Researcher: What surface does the binder cover on this target, the 2,3,4,5-tetrahydropyridine-2,6-dicarboxylate N-acetyltransferase-like protein from Thauera aromatica?

The target sequence is: MGITLHPSAIVDDGAQIGDGSRIWHFAHVCAGARIGQGVSLGQNVFVGNKVVIGDHCKIQNNVSVYDNVTLEEGVFCGPSMVFTNVYNPRALVERKNEYRDTLVKKGATLAGC

The starting 63-residue minibinder is: SIERLVREFARNGASVRNLSRAARELRRRGMVSRDQADMLIEYAENGAPVVYFIDAAQFLARQ

Structure prediction before any mutation:
């Protein structure tokens, strides 16, 4: 069983993707990404370098899974949802250490906005 | 062709139901395997636009 990789997707050398996974149009998987078995990456999905995606996760269209996100098995990410560990732009206050590890536990459903 | 078949099923809208029916017909005609039809249904459930669904079906049929 191997992976299904659409030709328009880009998987950087070094990325690890388990058997049965499907990577669709214009997805980008960075070299440091570790993706389990049976994962679905929809159209235009981005997976960063410090990302772990457990078995059987379904990442719907246009989702960006940024660095420091870990999804346990069976996580569902709805279309165009946004992870919220991103920079808070208050210009008068320095936020150098606001990036945080995000763990999404087994079986969670994250709705798109 | 795959495109004509899918567009006929989706003529009243590219709903998940209509695209799923198209994937099942492609399987019934032997143009894609059962596993490939399941991938297409999943892609429709992910919200794939009809153009990308058609391209995915053509890609899988060539495998």
């Amino acid at each position: 069983m191997g992976i299904t990789l659409h030709p328009s997707a880009i998987v950087d050398d070094g990325a690890q993707i388990g058997d049965g996974s499907r990577i669709w149009h214009f997805a980008h998987v960075c070299a440091g990404a570790r993706i389990g078995q049976g994962v679905s990456l929809g159209q235009n999905v981005f997976v960063g370098n410090k990302v772990v995606i457990g078995d059987h996760c379904k990442i719907q269209n246009n989702v960006s899974v940024y660095d420091n996100v870990t999804l346990e098995e069976g996580v569902f990410c709805g279309p165009s949802m946004v992870f919220t560990n991103v920079y808070n732009p208050r210009a008068l206050v320095e936020r150098k250490n606001e990036y945080r590890d995000t763990l999404v536990k087994k079986g969670a459903t994250l709705a798109g906005c | 062709s795959i495109e004509r078949l899918v567009r006929e099923f989706a003529r009243n809208g590219a709903s998940v139901r209509n695209l799923s029916r198209a994937a099942r017909e492609l399987r019934r005609r032997g143009m894609v395997s059962r596993d490939q039809a399941d991938m297409l249904i999943e892609y429709a459930e992910n919200g794939a636009p009809v153009v990308y669904f058609i391209d995915a079906a053509q890609f899988l049929a060539r495998q």

Modeller: It covers a patch of loops. The target's H6, P7, W24, H25 and F26 offer rings to pack against, beside a polar stretch containing R22, S40, K58, Q60 and N61. Binder helices 3 and 4 and their connecting loop make the contacts. All structures and outcomes here are computed, with a prediction model's rating of the interface standing in for any assay.

Researcher: Each round is compared with the template, the best design so far. What do the binder substitutions E8R and N46D do?

Modeller: E8, in helix 1, has no steady target contact, while N46, in helix 3, hydrogen-bonds to target S40, Q60 and N61. The pair is predicted to be neutral. D46 keeps the Q60 and N61 bonds, perhaps because aspartate resembles asparagine in shape.

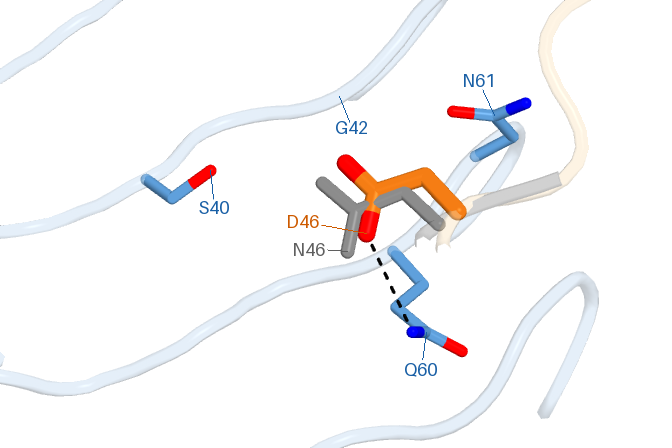
N46D beside target S40, Q60 and N61, with the old side chain gray, the new one orange and target residues blue. The close-ups each come from a single predicted structure, whose polar contacts are dashed; some don't hold up in repeat predictions, and the text doesn't count them.

Researcher: What about E42Q, N46Y, A56L and L60S together?

Modeller: Besides N46's bonds, these involve E42's salt bridges to target R22 and K58, and helix 4's A56 and L60, which rest on target W24. The variant scores far below the template. It has no reliable docked structure, so blame cannot be apportioned.

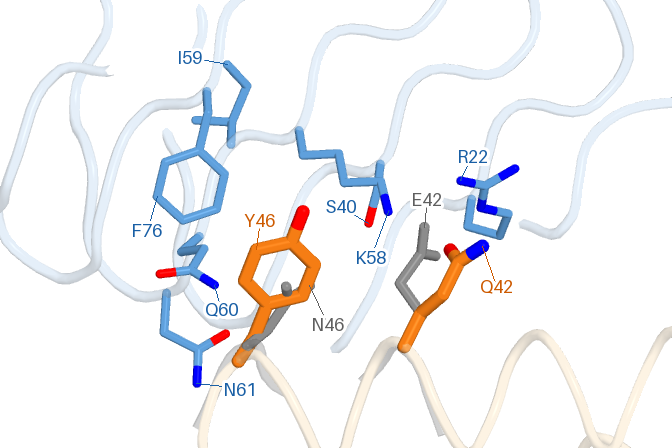
N46Y and E42Q overlaid on the template's pose, near target R22, K58 and Q60.

Researcher: And F59V alone?

Modeller: F59, in helix 4, lies against target L5, H6 and P7. Valine is predicted to be strongly deleterious, leaving the binder's placement uncertain. It is probably too small to cover that surface.

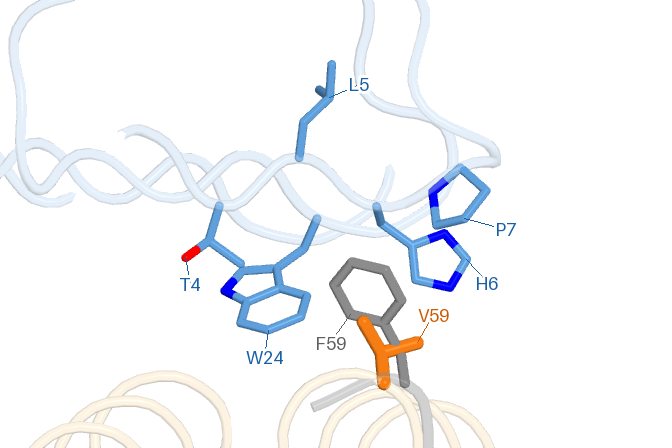
F59V with target L5, H6 and P7.

Researcher: How does G47Q fare?

Modeller: G47, in the loop, hydrogen-bonds through its backbone to target N61. The variant is expected to be a stronger binder and becomes the template. Q47 only grazes N61, but binder N46 now packs against that residue and bonds to its backbone, giving up target S40. The benefit may therefore be indirect.

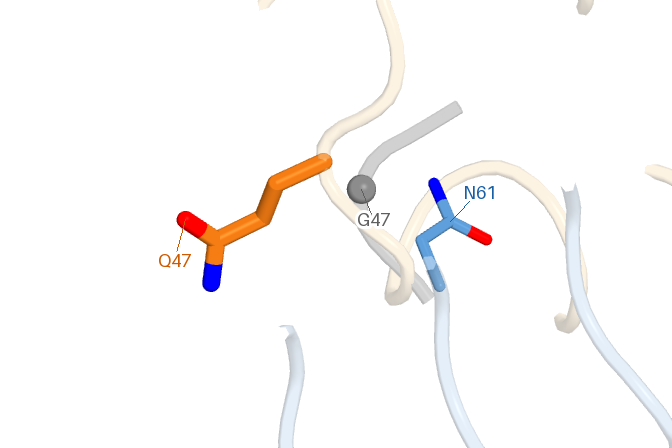
G47Q beside target N61.

Researcher: Next come E42D, Y43I, A48L and D55S.

Modeller: Binder E42 makes its salt bridges, Y43 packs against target W24 and H25, A48 brushes target N61, and D55 hydrogen-bonds to target H6 and H25. The set scores far below the template, with no dependable pose. Disturbing several anchors at once is a plausible cause.

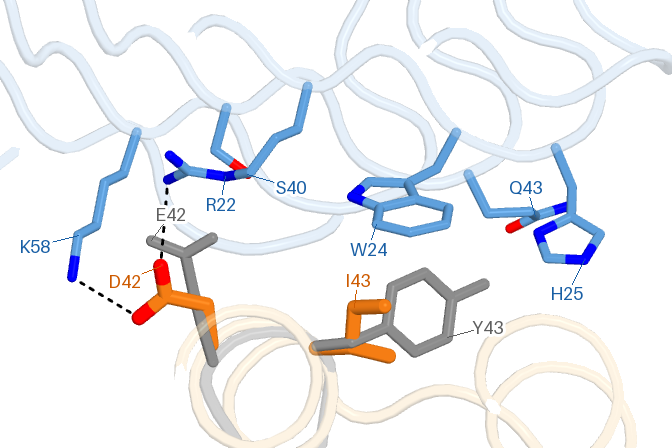
E42D and Y43I near target R22, W24, H25 and K58.

Researcher: What does M39I do?

Modeller: M39, in helix 3, leans on target R22. Isoleucine is predicted to be deleterious here. It touches both R22 and target W24, so the contacts do not explain the drop.

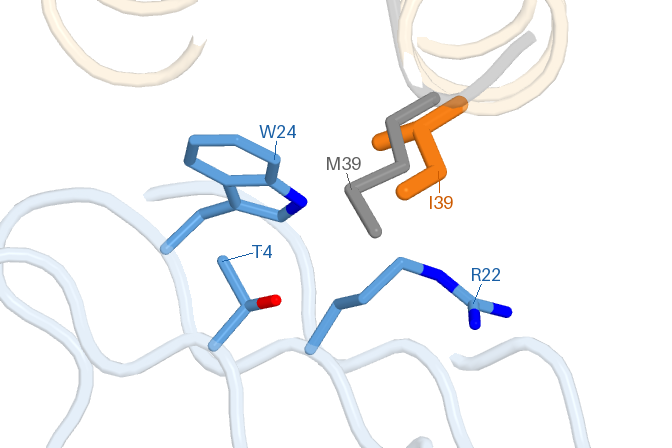
M39I with target T4, R22 and W24.

Researcher: And P49Y with L60F?

Modeller: Loop residue P49 has no steady contact, and L60 sits on target W24. A much weaker binder is expected. Y49 finds no partner, while F60 adds target T4. Binder N46 loses its packing on target N61, and F59 loses target L5, suggesting a less favorable seating.

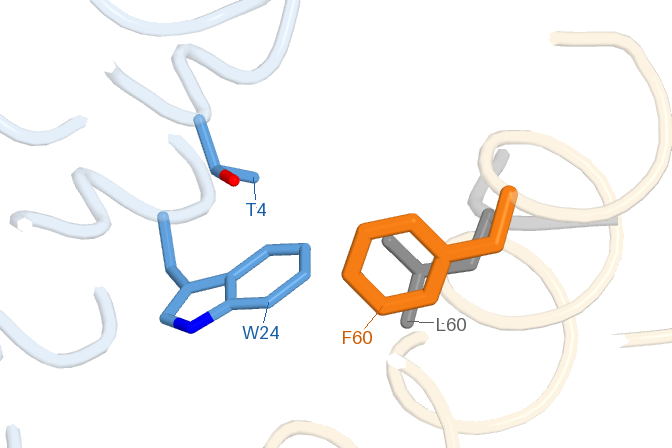
L60F with target T4 and W24.

Researcher: What happens with N46M and F59W?

Modeller: N46 contacts target Q60 and N61, and F59 covers target L5, H6 and P7. The pair is predicted to be beneficial and is carried forward. M46 packs against target S40 and Q60, W59 extends to target T4 and W24, and binder Q47 gains hydrogen bonds to Q60 and N61. Broader packing may explain it, though this round cannot separate the two substitutions.

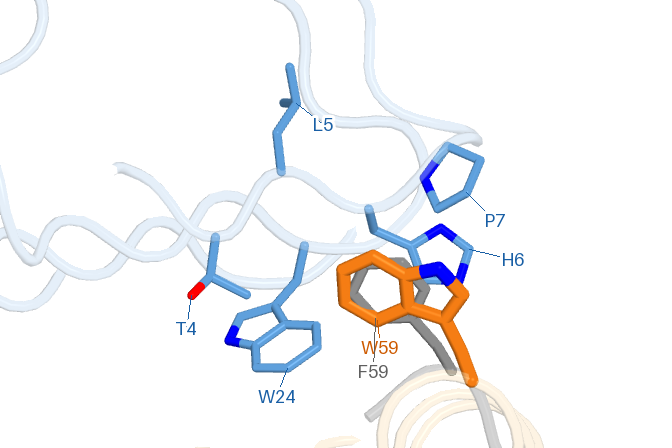
F59W with target T4, L5, H6, P7 and W24.

Researcher: Does D35R matter?

Modeller: D35, in helix 3, makes no lasting target contact. The charge reversal scores about level with the template, which stays. R35 just skims target M1 and T4, probably too lightly to count.

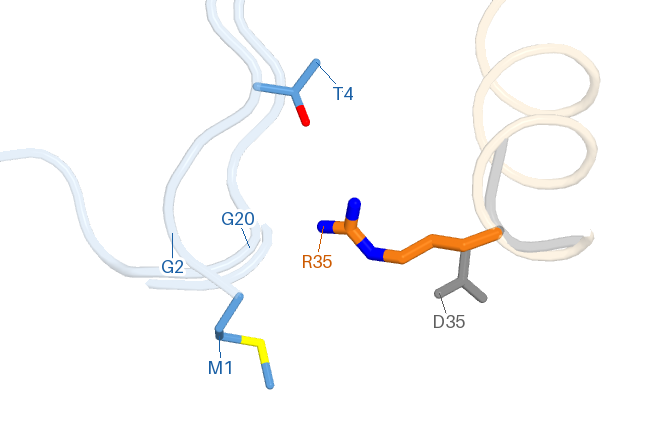
D35R near target M1 and T4.

Researcher: What about M46N, A48P, P49S and W59F?

Modeller: M46 and W59 make the packing just described, while A48 and P49 lightly touch target N61. This combination is predicted to be highly deleterious. F59 misses target W24, N46 misses target S40, and binder Q47 loses its hydrogen bonds. Undoing the earlier pair probably contributes, but the loop changes may too.

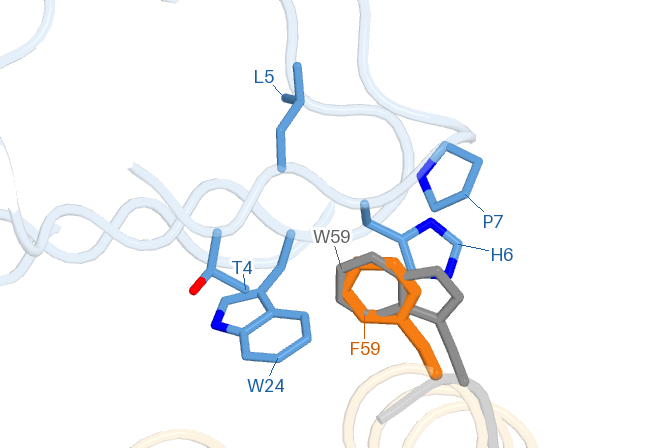
W59F with target P7 and W24.

Researcher: And M46D by itself?

Modeller: M46 rests on target S40 and Q60. With aspartate, the design scores far below the template. D46 gains a salt bridge to target K58 and a hydrogen bond to Q60, but the S40 packing and binder Q47's bond to Q60 disappear. Methionine's nonpolar packing seems worth more than a charge pair. When aspartate was tolerated earlier, it replaced an already polar residue.

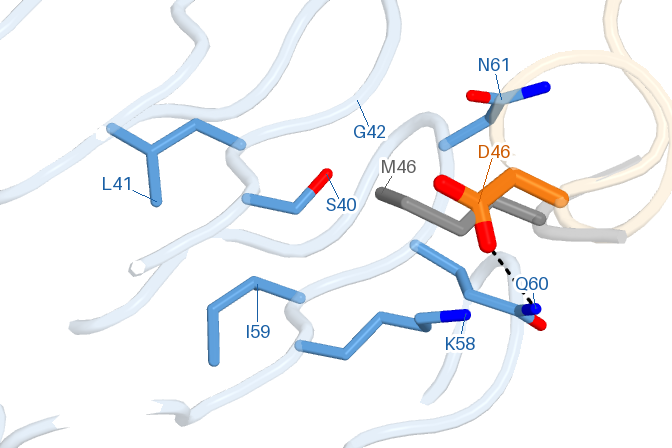
M46D with target S40, K58 and Q60.

Researcher: How do M39E, Y43W, A56H and W59S do?

Modeller: M39 contacts target T4 and R22, and the other three all touch target W24. The variant is expected to be a far weaker binder, and no trustworthy complex emerges. Losing the large ring at 59 is one suspect among several.

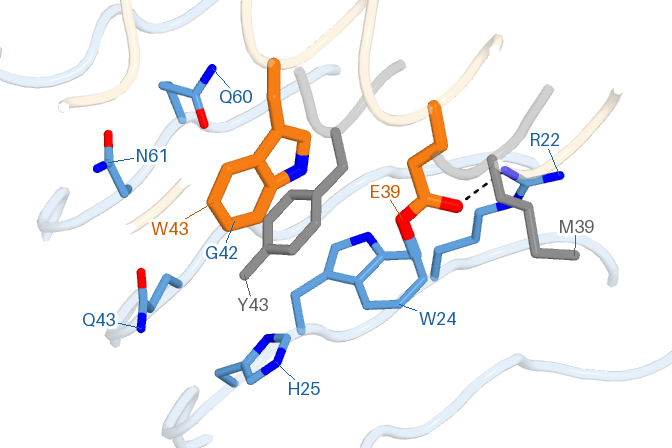
Y43W and M39E near target R22, W24 and H25.

Researcher: What if D35R, M39I, P49Y and L60F are combined?

Modeller: D35 is free, M39 contacts target T4 and R22, P49 grazes target Q43 and N61, and L60 now hardly reaches target W24. Together they score above the template and replace it. I39 packs against R22 and W24, Y49 against Q43, and F60 against T4. That may outweigh R35 nearing the like-charged R22 and binder E42 losing its bridge to target K58. None helped earlier, so their value apparently depends on each other or on M46 and W59.

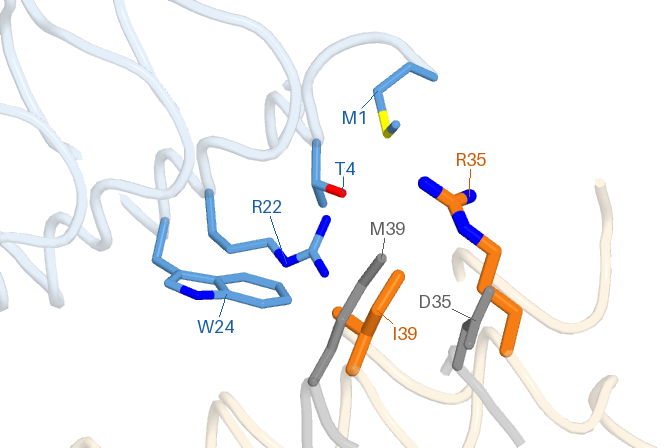
M39I and D35R with target T4, R22 and W24.

Researcher: Next are Y43F, M46E, Y52F and D55A.

Modeller: Y43 and D55 hydrogen-bond to target H25, M46 packs against target S40, K58 and Q60, and Y52 meets target H25, F26 and Q43. The set is predicted to be severely deleterious, with no convincing pose. Losing the histidine bonds or adding charge at 46 could be responsible.

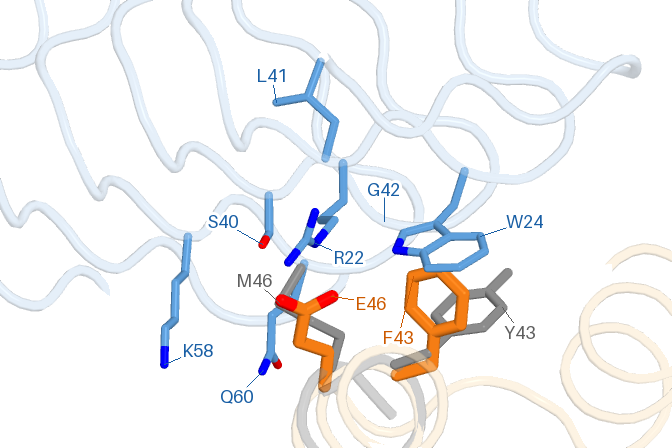
M46E and Y43F overlaid on the template's pose, near target W24, K58 and Q60.

Researcher: And V6I?

Modeller: Binder V6, in helix 1, makes no steady target contact. The substitution is predicted to be neutral and is not kept. Isoleucine likewise stays clear of the interface.

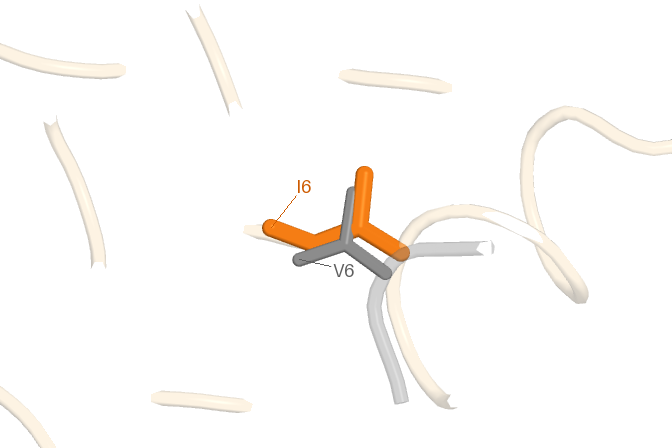
V6I, with no target residue close enough to draw.

Researcher: What does W59E do?

Modeller: W59 spans target T4, L5, H6 and P7. Glutamate scores far below it. E59 makes only glancing contact with P7, and a charged side chain is presumably a poor replacement for a broad ring.

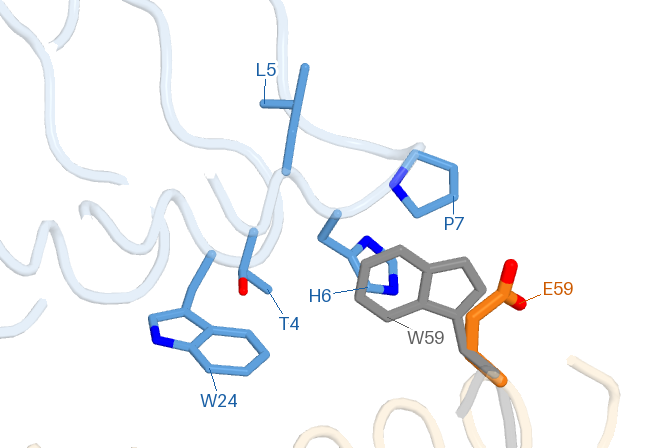
W59E with target T4, L5, H6 and P7.

Researcher: Which design is best overall?

Modeller: The one carrying D35R, M39I, N46M, G47Q, P49Y, F59W and L60F. It scores far above the start, with a confidently predicted interface.

Its sequence is: SIERLVREFARNGASVRNLSRAARELRRRGMVSRRQADILIEYAEMQAYVVYFIDAAQWFARQ

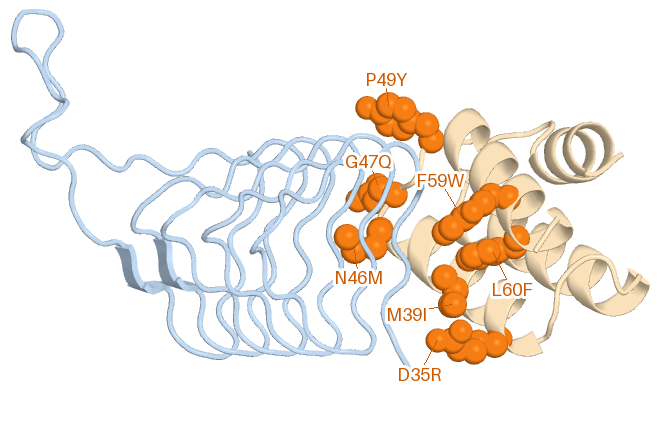
The final complex, with target pale blue, binder pale orange and side chains that differ from the start as orange spheres.

Researcher: So what does this target want from a binder?

Modeller: The predictions favor a large aromatic at binder position 59 over target T4 to P7, methionine at 46 against target S40, K58 and Q60, and glutamine at 47 beside target N61. They favor I39, Y49 and F60 only in combination, alongside R35.

The best design also keeps E42 paired with target R22, Y43 and D55 bonded to target H25, Y52 against target F26, and the small A56 against target W24. These change only in groups, so their individual importance is uncertain. The predictions argue against valine or glutamate at 59, an acid in place of M46, and replacing several of these anchors at once.